Biochemist: The target is UPF0178 protein SAOUHSC_00689, with this sequence: MTHIIIDGDACPVVDSIIDLTTETGIFVTIIRSFSHFSNQLYPPHVSTLYVDDGPDAVDYKIVQLSTKDDIVVTQDYGLASLLVDKVLIVMHHNGKIYNSKNIQQLLDKRYMNAQIRKQGGRHKGPPPFTKQDQKVFEQSLLKVIHRIKELD

The starting design is a 75-residue minibinder: GRELTEEEREERRWRRRQRELAFDVYADQYIEEKRRRGEPVDMLEALRAFLRIYLFPTPETRELRRDLEEEARRQ

Predicted complex (target, then binder):
């Protein structure tokens, strides 16, 4: 049984995931810390799992809970690096599907940028998440869902 | 659900940035050790080893985490 597992405290595409998984047989698990408790009601295929507050408690739970049948959506390439050999698919909210090769490339670039910052340079933060970014993610997720359903 | 406030979003960005800076310190040490031993560098191996410090804490790894974060702040 396929679950999509999400860091509910960080993910900007939760609603897109819920909408695209409705009536697909795919379930969604949202992991939140207790300090971010939500009264929101979700459809029957969506559940919320609360974990203790702590700087890494959500990430720990995602690693612990996820299995080879699951999809994880995360912007954290570090978390992705632990999951790419453990779960079915790891996706960024920009639609990118992580693998060991593209994580290696990202690491090389980030390390080089860090060396530049030591020499007085500045690394700029990420741009804002846009509606076009959301559409790209949705297109990527739909392809993943179709692949999963074809393998049934 | 309750949206995160801007202060909460900023704190999360700051925490993520602090972890990234600590990894850079760890990576420098890892690369130096690999070069000293004549072994190849694997940055993915380094990242995974580093993240176990954060995700599976022990008394020893909590101390190591603190040391890495302090060194990152000095740089």
């Amino acid at each position: 049984m396929t679950h999509i597992i999400i860091d509910g405290d960080a993910c900007p595409v939760v609603d897109s995931i819920i909408d695209l998984t409705t009536e697909t047989g795919i379930f969604v698990t949202i992991i939140r810390s207790f300090s971010h408790f939500s009264n929101q009601l979700y459809p029957p295929h969506v559940s919320t799992l609360y974990v203790d507050d702590g700087p890494d408690a959500v990430d720990y739970k995602i690693v612990q809970l996820s299995t080879k049948d699951d999809i994880v959506v995360t912007q954290d390439y570090g978390l992705a690096s632990l999951l790419v050999d453990k779960v079915l698919i790891v996706m960024h909210h920009n639609g990118k599907i992580y693998n060991s090769k593209n994580i290696q490339q990202l690491l090389d670039k980030r390390y080089m940028n860090a060396q530049i910052r030591k020499q007085g340079g500045r690394h700029k933060g990420p741009p804002p998440f846009t509606k076009q970014d959301q559409k790209v993610f949705e297109q990527s997720l739909l392809k993943v869902i179709h692949r999963i359903k074809e393998l049934d | 659900g309750r949206e995160l406030t801007e202060e909460e979003r900023e704190e999360r960005r700051w925490r993520r940035r602090q972890r990234e800076l600590a990894f850079d310190v760890y990576a420098d040490q890892y690369i130096e050790e690999k070069r000293r031993r004549g072994e190849p560098v694997d940055m993915l191996e380094a990242l995974r080893a580093f993240l176990r410090i954060y995700l599976f804490p022990t008394p020893e790894t909590r101390e190591l985490r603190r040391d890495l974060e302090e060194e990152a702040r000095r740089q």

Structural biologist: Every structure and binding effect we discuss is inferred by computation, and none is measured.

Biochemist: What does R65L, in the binder's third helix, do?

Structural biologist: Predicted affinity decreases sharply. R65 forms a salt bridge with the target's D56, and with leucine there the binder cannot be placed reliably. Leucine offers no charge to a carboxylate, so losing that pairing is the likely cause. The starting design remains the incumbent, our best so far.

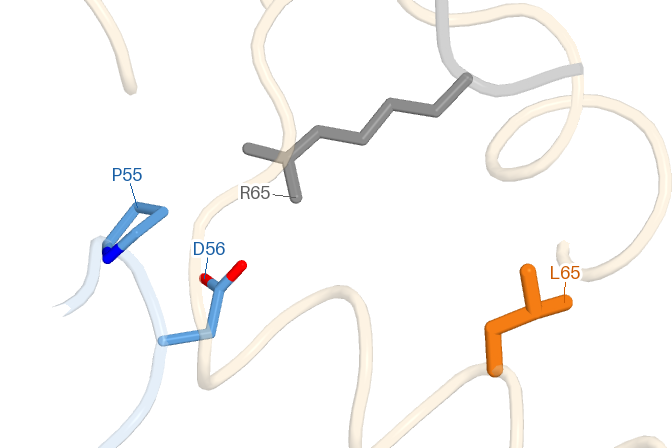
R65L laid onto the earlier pose near target P55 and D56, with the old side chain gray, the new one orange and target residues blue. Dashes in these pictures mark polar contacts in a single prediction; the text goes by what most predictions agree on, which may be fewer bonds.

Biochemist: What about E20T with F23V, in the first helix?

Structural biologist: That mutant scores far below the incumbent. Originally E20 pairs with the target's R110 and F23 grazes its L107; afterwards no dependable binding mode emerges. One substitution removes a charge, the other a ring, and both introduce beta-branched residues, which suit helices poorly. Their effects can't be separated here.

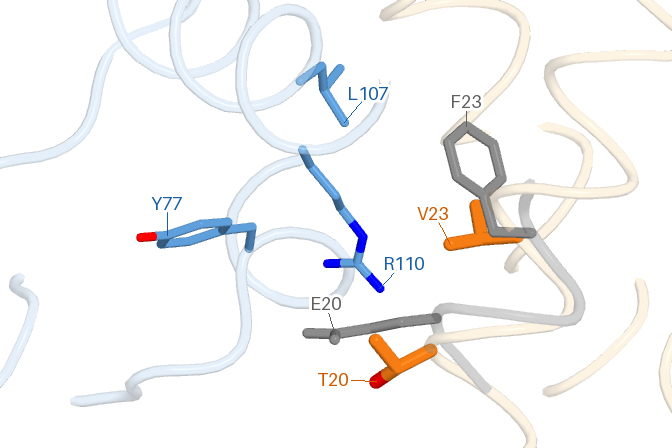
E20T and F23V beside target Y77, L107 and R110.

Biochemist: And R48N with Y54R, in the second helix?

Structural biologist: Predicted binding is reduced. R48 reaches the target's S81 backbone with a hydrogen bond, lies against L82 and pairs with D85. The shorter, neutral asparagine only hydrogen-bonds to S81. R54 gains a salt bridge to target D56, which the tyrosine hardly reaches, but the combination still falls short.

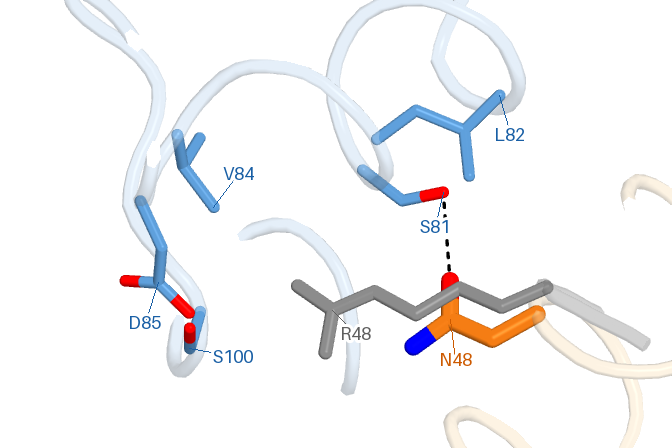
R48N among target S81, L82 and D85.

Biochemist: How do I31V in the first helix and Q75Y at the C-terminus fare?

Structural biologist: Together they are predicted to be about neutral. Valine preserves the isoleucine's hydrophobic contact with target Y111, while Y75 rests against target K118 in place of the glutamine's hydrogen bond. Both positions keep their partners, which may be why little changes. Neither substitution is carried forward.

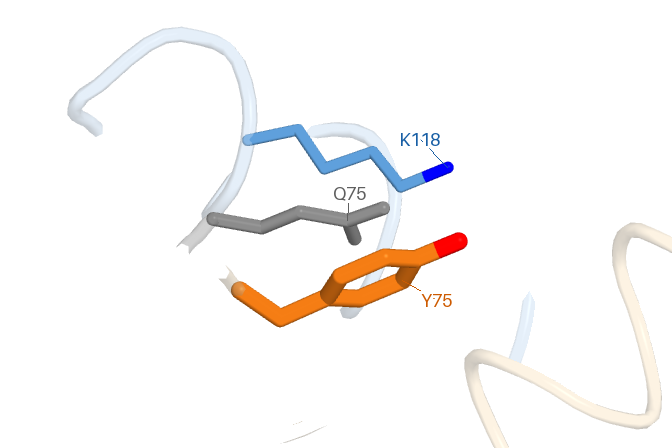
Q75Y next to target K118.

Biochemist: What happens with L47Y, in the second helix?

Structural biologist: The mutant is predicted to bind worse. L47 sits against the target's Y77, G78 and L107, and tyrosine touches the same residues, so those contacts don't explain the decline. Possibly a rigid ring with a polar tip fits this patch less comfortably than leucine.

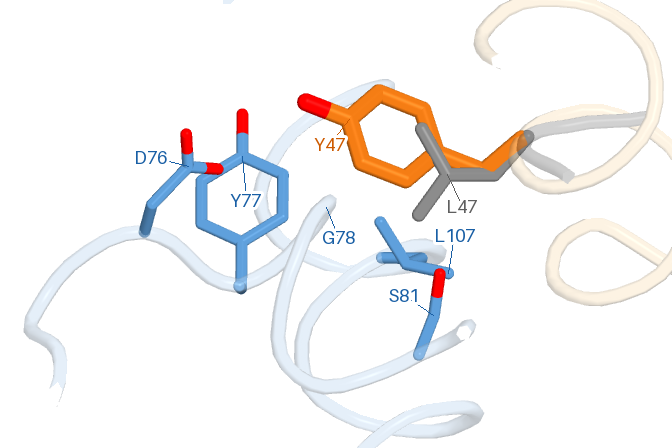
L47Y with target Y77, G78, S81 and L107.

Biochemist: And L47W combined with R48H?

Structural biologist: Predicted binding is greatly reduced, and the complex has no trustworthy arrangement. Tryptophan may crowd the leucine's site at target Y77, G78 and L107. Histidine, shorter than arginine and mostly uncharged, is a poor replacement opposite target D85. Either substitution could be responsible.

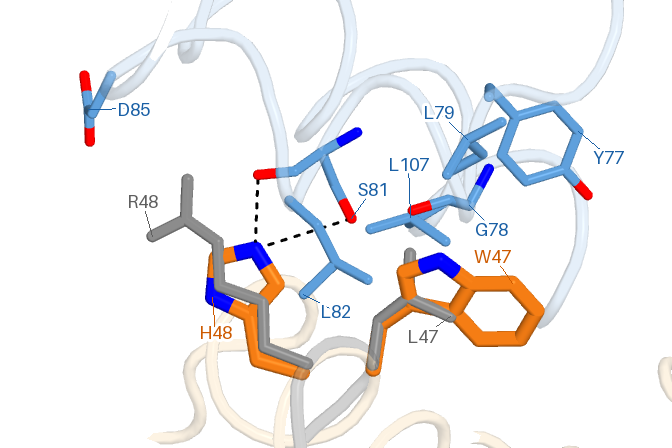
L47W and R48H facing target Y77, G78, L82, D85 and L107.

Biochemist: What of L21I in the first helix with L44D in the second?

Structural biologist: This pair scores far below the incumbent, leaving the binder's position uncertain. L21 has no consistent partner, whereas L44 nestles against the target's S81, S100 and L107. Burying a carboxylate there could be costly, although I can't exclude an effect of L21I on the binder's own helix.

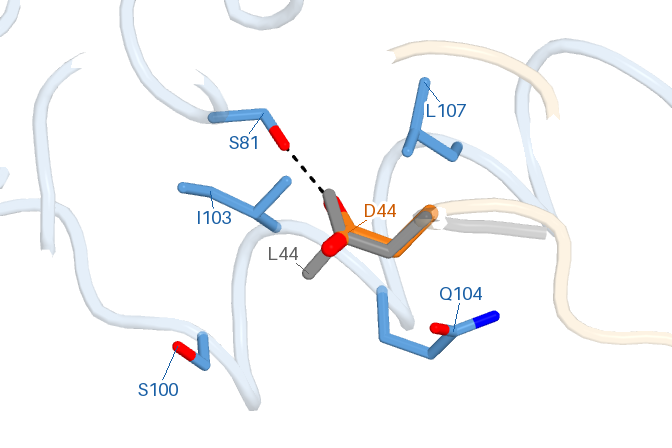
L44D near target S81, S100 and L107.

Biochemist: Does D42A, in the loop before the second helix, matter?

Structural biologist: It is predicted to be strongly deleterious. D42 only brushes target Q104, yet the alanine mutant has no reliable docking geometry. The contacts don't account for that. Aspartate often caps the start of a helix, so a role in the binder's own structure is one possibility.

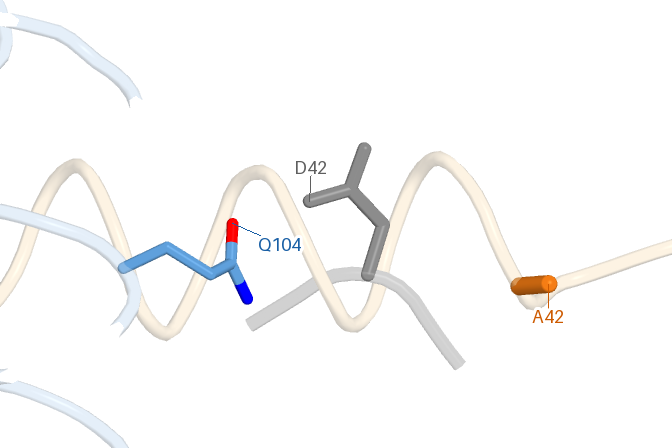
D42A laid onto the earlier pose beside target Q104.

Biochemist: What does R48D do on its own?

Structural biologist: Predicted affinity decreases steeply, with no convincing placement of the binder. A short acid replaces the long cation that spans target S81, L82 and D85. Attraction to D85 presumably becomes repulsion, and the arginine's hydrocarbon stem is no longer there to cover L82.

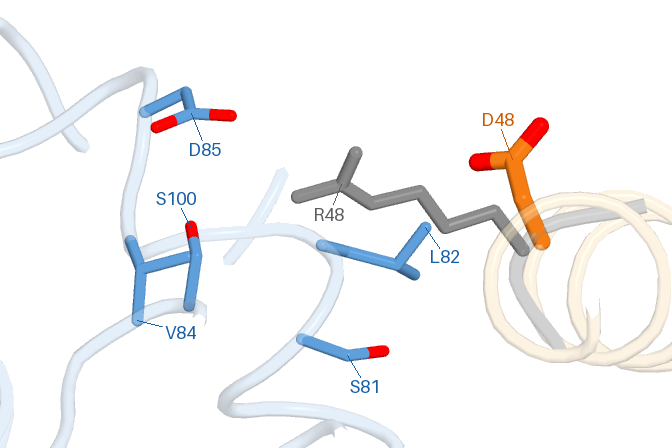
R48D opposite target S81, L82 and D85.

Biochemist: And R48K together with I31A?

Structural biologist: That mutant scores below the incumbent. Lysine retains the contact with target L82 and the salt bridge to D85, but loses the hydrogen bond to the S81 backbone. A31 still touches target Y111, though the binder's A27 loses its contact with that ring and D28 its hydrogen bond. Charge alone may not replace arginine, but the smaller residue at 31 could also contribute.

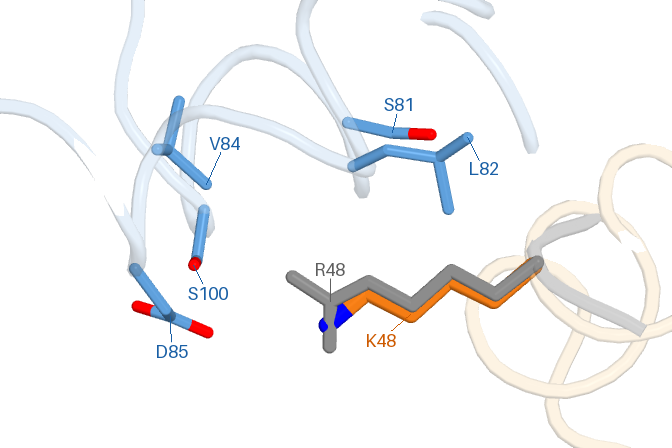
R48K alongside target S81, L82 and D85.

Biochemist: How does L47T compare?

Structural biologist: It is predicted to bind much worse, and no well-defined complex results. Threonine is smaller, more polar and less favorable in a helix, and probably cannot cover target Y77, G78 and L107 as leucine does. Taken with the tyrosine mutant, this suggests a site selective for both shape and hydrophobicity.

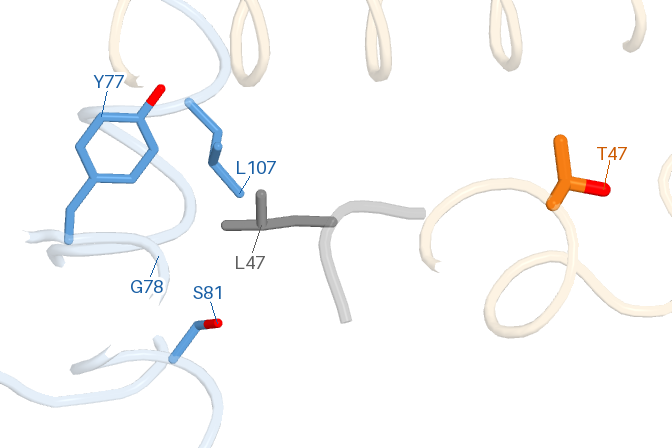
L47T laid onto the earlier pose at target Y77, G78, S81 and L107.

Biochemist: What about E20R and D24L, in the first helix?

Structural biologist: Predicted affinity decreases. The salt bridge from E20 to target R110 disappears, and R20 finds no lasting partner. L24 settles against target Y111 and A114, which the aspartate only skims. I suspect that extra packing cannot repay removing acids and adding a cation beside a basic stretch of the target.

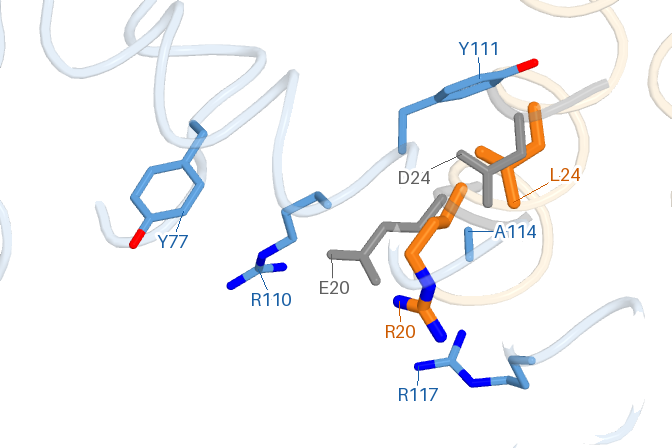
E20R and D24L with target R110, Y111, A114 and R117.

Biochemist: And R12K in the first helix with L44W in the second?

Structural biologist: The combination is predicted to be deleterious. In the incumbent, R12 pairs with target D9 and hydrogen-bonds to H36, while L44 meets target S81, S100 and L107. The mutant docks differently, with neither new residue consistently engaged. Tryptophan's bulk or lysine's more limited hydrogen bonding might drive the shift.

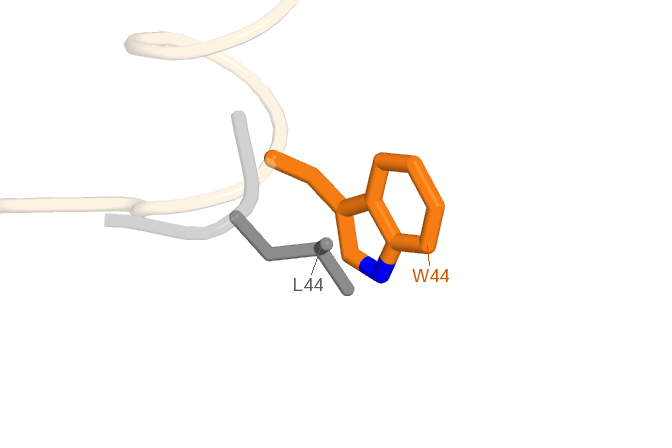
L44W with the old binder laid onto the new pose and no target residue close enough to draw.

Biochemist: What does F23I do alone?

Structural biologist: Predicted binding is severely reduced. F23 makes only glancing contact with target L107, yet the isoleucine mutant cannot be positioned with confidence. So light a contact doesn't explain the effect; the ring may help organize the binder's helices or its binding face.

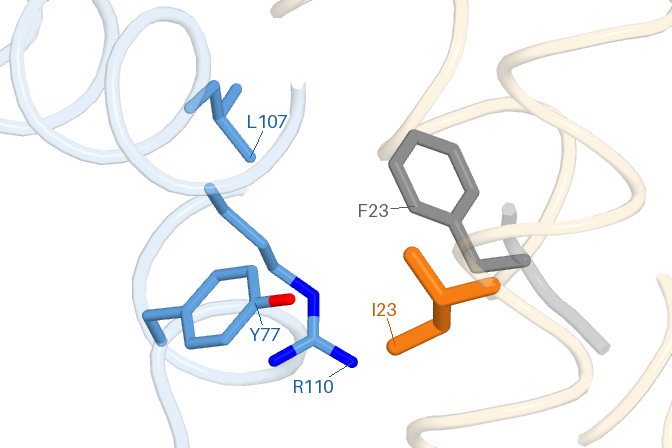
F23I near target Y77, L107 and R110.

Biochemist: How about E8F, early in the first helix?

Structural biologist: Predicted binding is improved, and this mutant becomes the incumbent. E8 scarcely reaches target H36, whereas phenylalanine lies against it, plausibly burying more surface. The binder's R9 also gains contact with target A10 and P12, and R12 a salt bridge to target D59. Some contacts near the binder's ends are lost, so the benefit may reflect a broader adjustment.

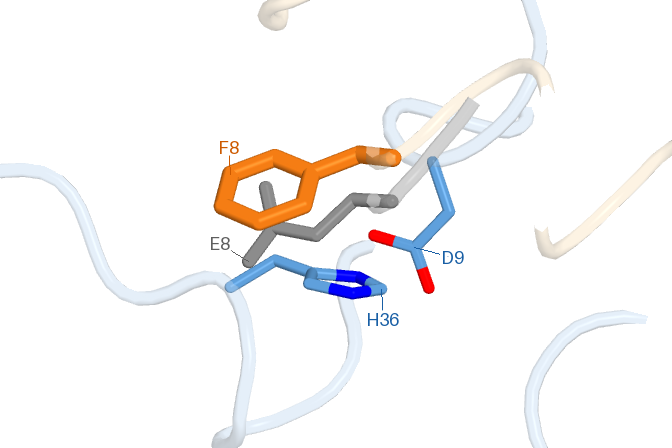
E8F by target D9 and H36, with the old binder laid onto the new pose.

Biochemist: From there, what about L4N in the N-terminal loop with F8E, which restores the glutamate?

Structural biologist: That scores above the incumbent and replaces it. L4 has no persistent target contact in the E8F design, but N4 hydrogen-bonds to the backbone of target G8 and C11 and rests against D9. An amide suits exposed backbone because it can both donate and accept hydrogen bonds. E8 keeps the contact with target H36 and adds a salt bridge to R32. Only L4N now differs from the start, which suggests that asparagine helps seat this end of the binder.

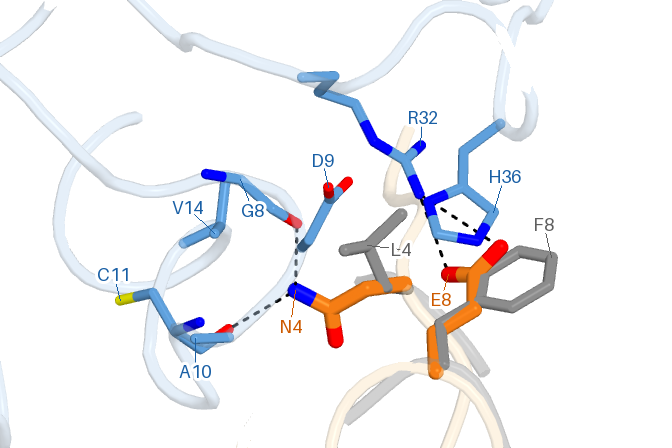
L4N and F8E among target G8, D9, C11, R32 and H36.

Biochemist: And L51M, in the second helix?

Structural biologist: Predicted affinity increases greatly, so this substitution is kept too. Methionine touches target G78 and L82, just as leucine does, but its flexible, unbranched chain may fit them more closely. Elsewhere, binder R16 gains a hydrogen bond to target Q75, D24 a salt bridge to target R117, and L47 a contact with target S81, while binder R2 and D28 give up some interactions. A subtle reseating could explain the size of the gain.

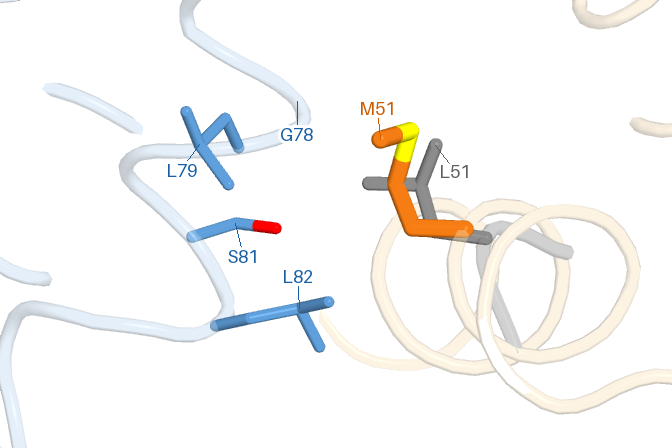
L51M against target G78, L79, S81 and L82.

Biochemist: What does F23I do in this background?

Structural biologist: It scores far below the incumbent and is dropped. F23 now sits against target L107, whereas isoleucine contacts target Y77 instead. The salt bridges from E8 to target R32 and from D24 to target R117 vanish, and N4 moves a hydrogen bond from target C11 to D9. The ring seems to help hold the wider interface in register.

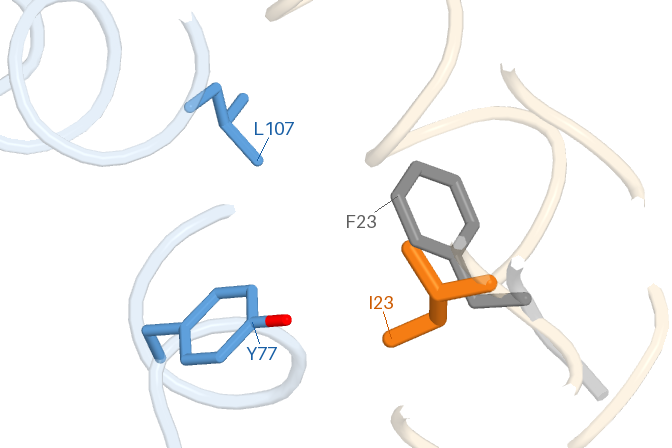
F23I with target Y77 and L107.

Biochemist: Which design comes out best overall?

Structural biologist: The one carrying L4N and L51M, which is predicted to bind far better than the start and has a confidently modelled interface: GRENTEEEREERRWRRRQRELAFDVYADQYIEEKRRRGEPVDMLEALRAFMRIYLFPTPETRELRRDLEEEARRQ

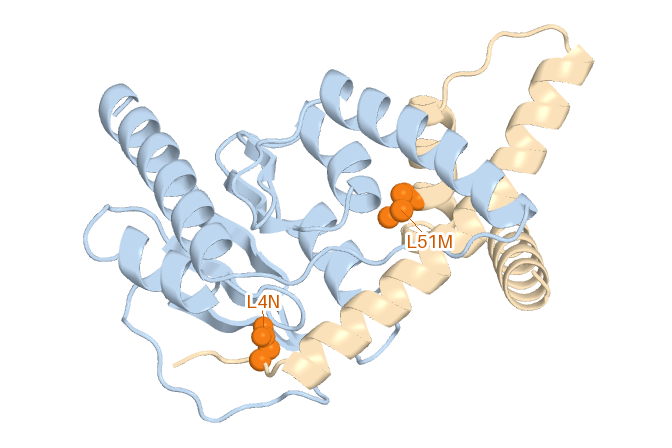
The whole final complex, with the target pale blue, the binder pale orange and side chains that differ from the start as orange spheres.

Biochemist: So what does this target want from a binder?

Structural biologist: The predictions favor a closely fitted hydrophobic center over the target's Y77, G78, L82 and L107, supplied by the binder's phenylalanine at 23, leucine at 47 and methionine at 51. Beside it, they favor leucine at 44 and an arginine at 48 that reaches target S81 and D85.

Around that center, the best model matches charges. Binder R12, R19 and R65 meet the acidic patch of target D7, D56, D59 and D76, while binder E20, D24 and D28 face target R110, R117 and K118. At the N-terminal end, asparagine at 4 engages the target's backbone, and glutamate at 8 pairs with target R32.

The predictions argue against beta-branched residues at 23, aromatic or small polar residues at 47, an acid at 48, and swapping D42 or R65 for a nonpolar residue. Replacing R12, E20 or L44 also looks unfavorable, though that evidence comes only from paired substitutions.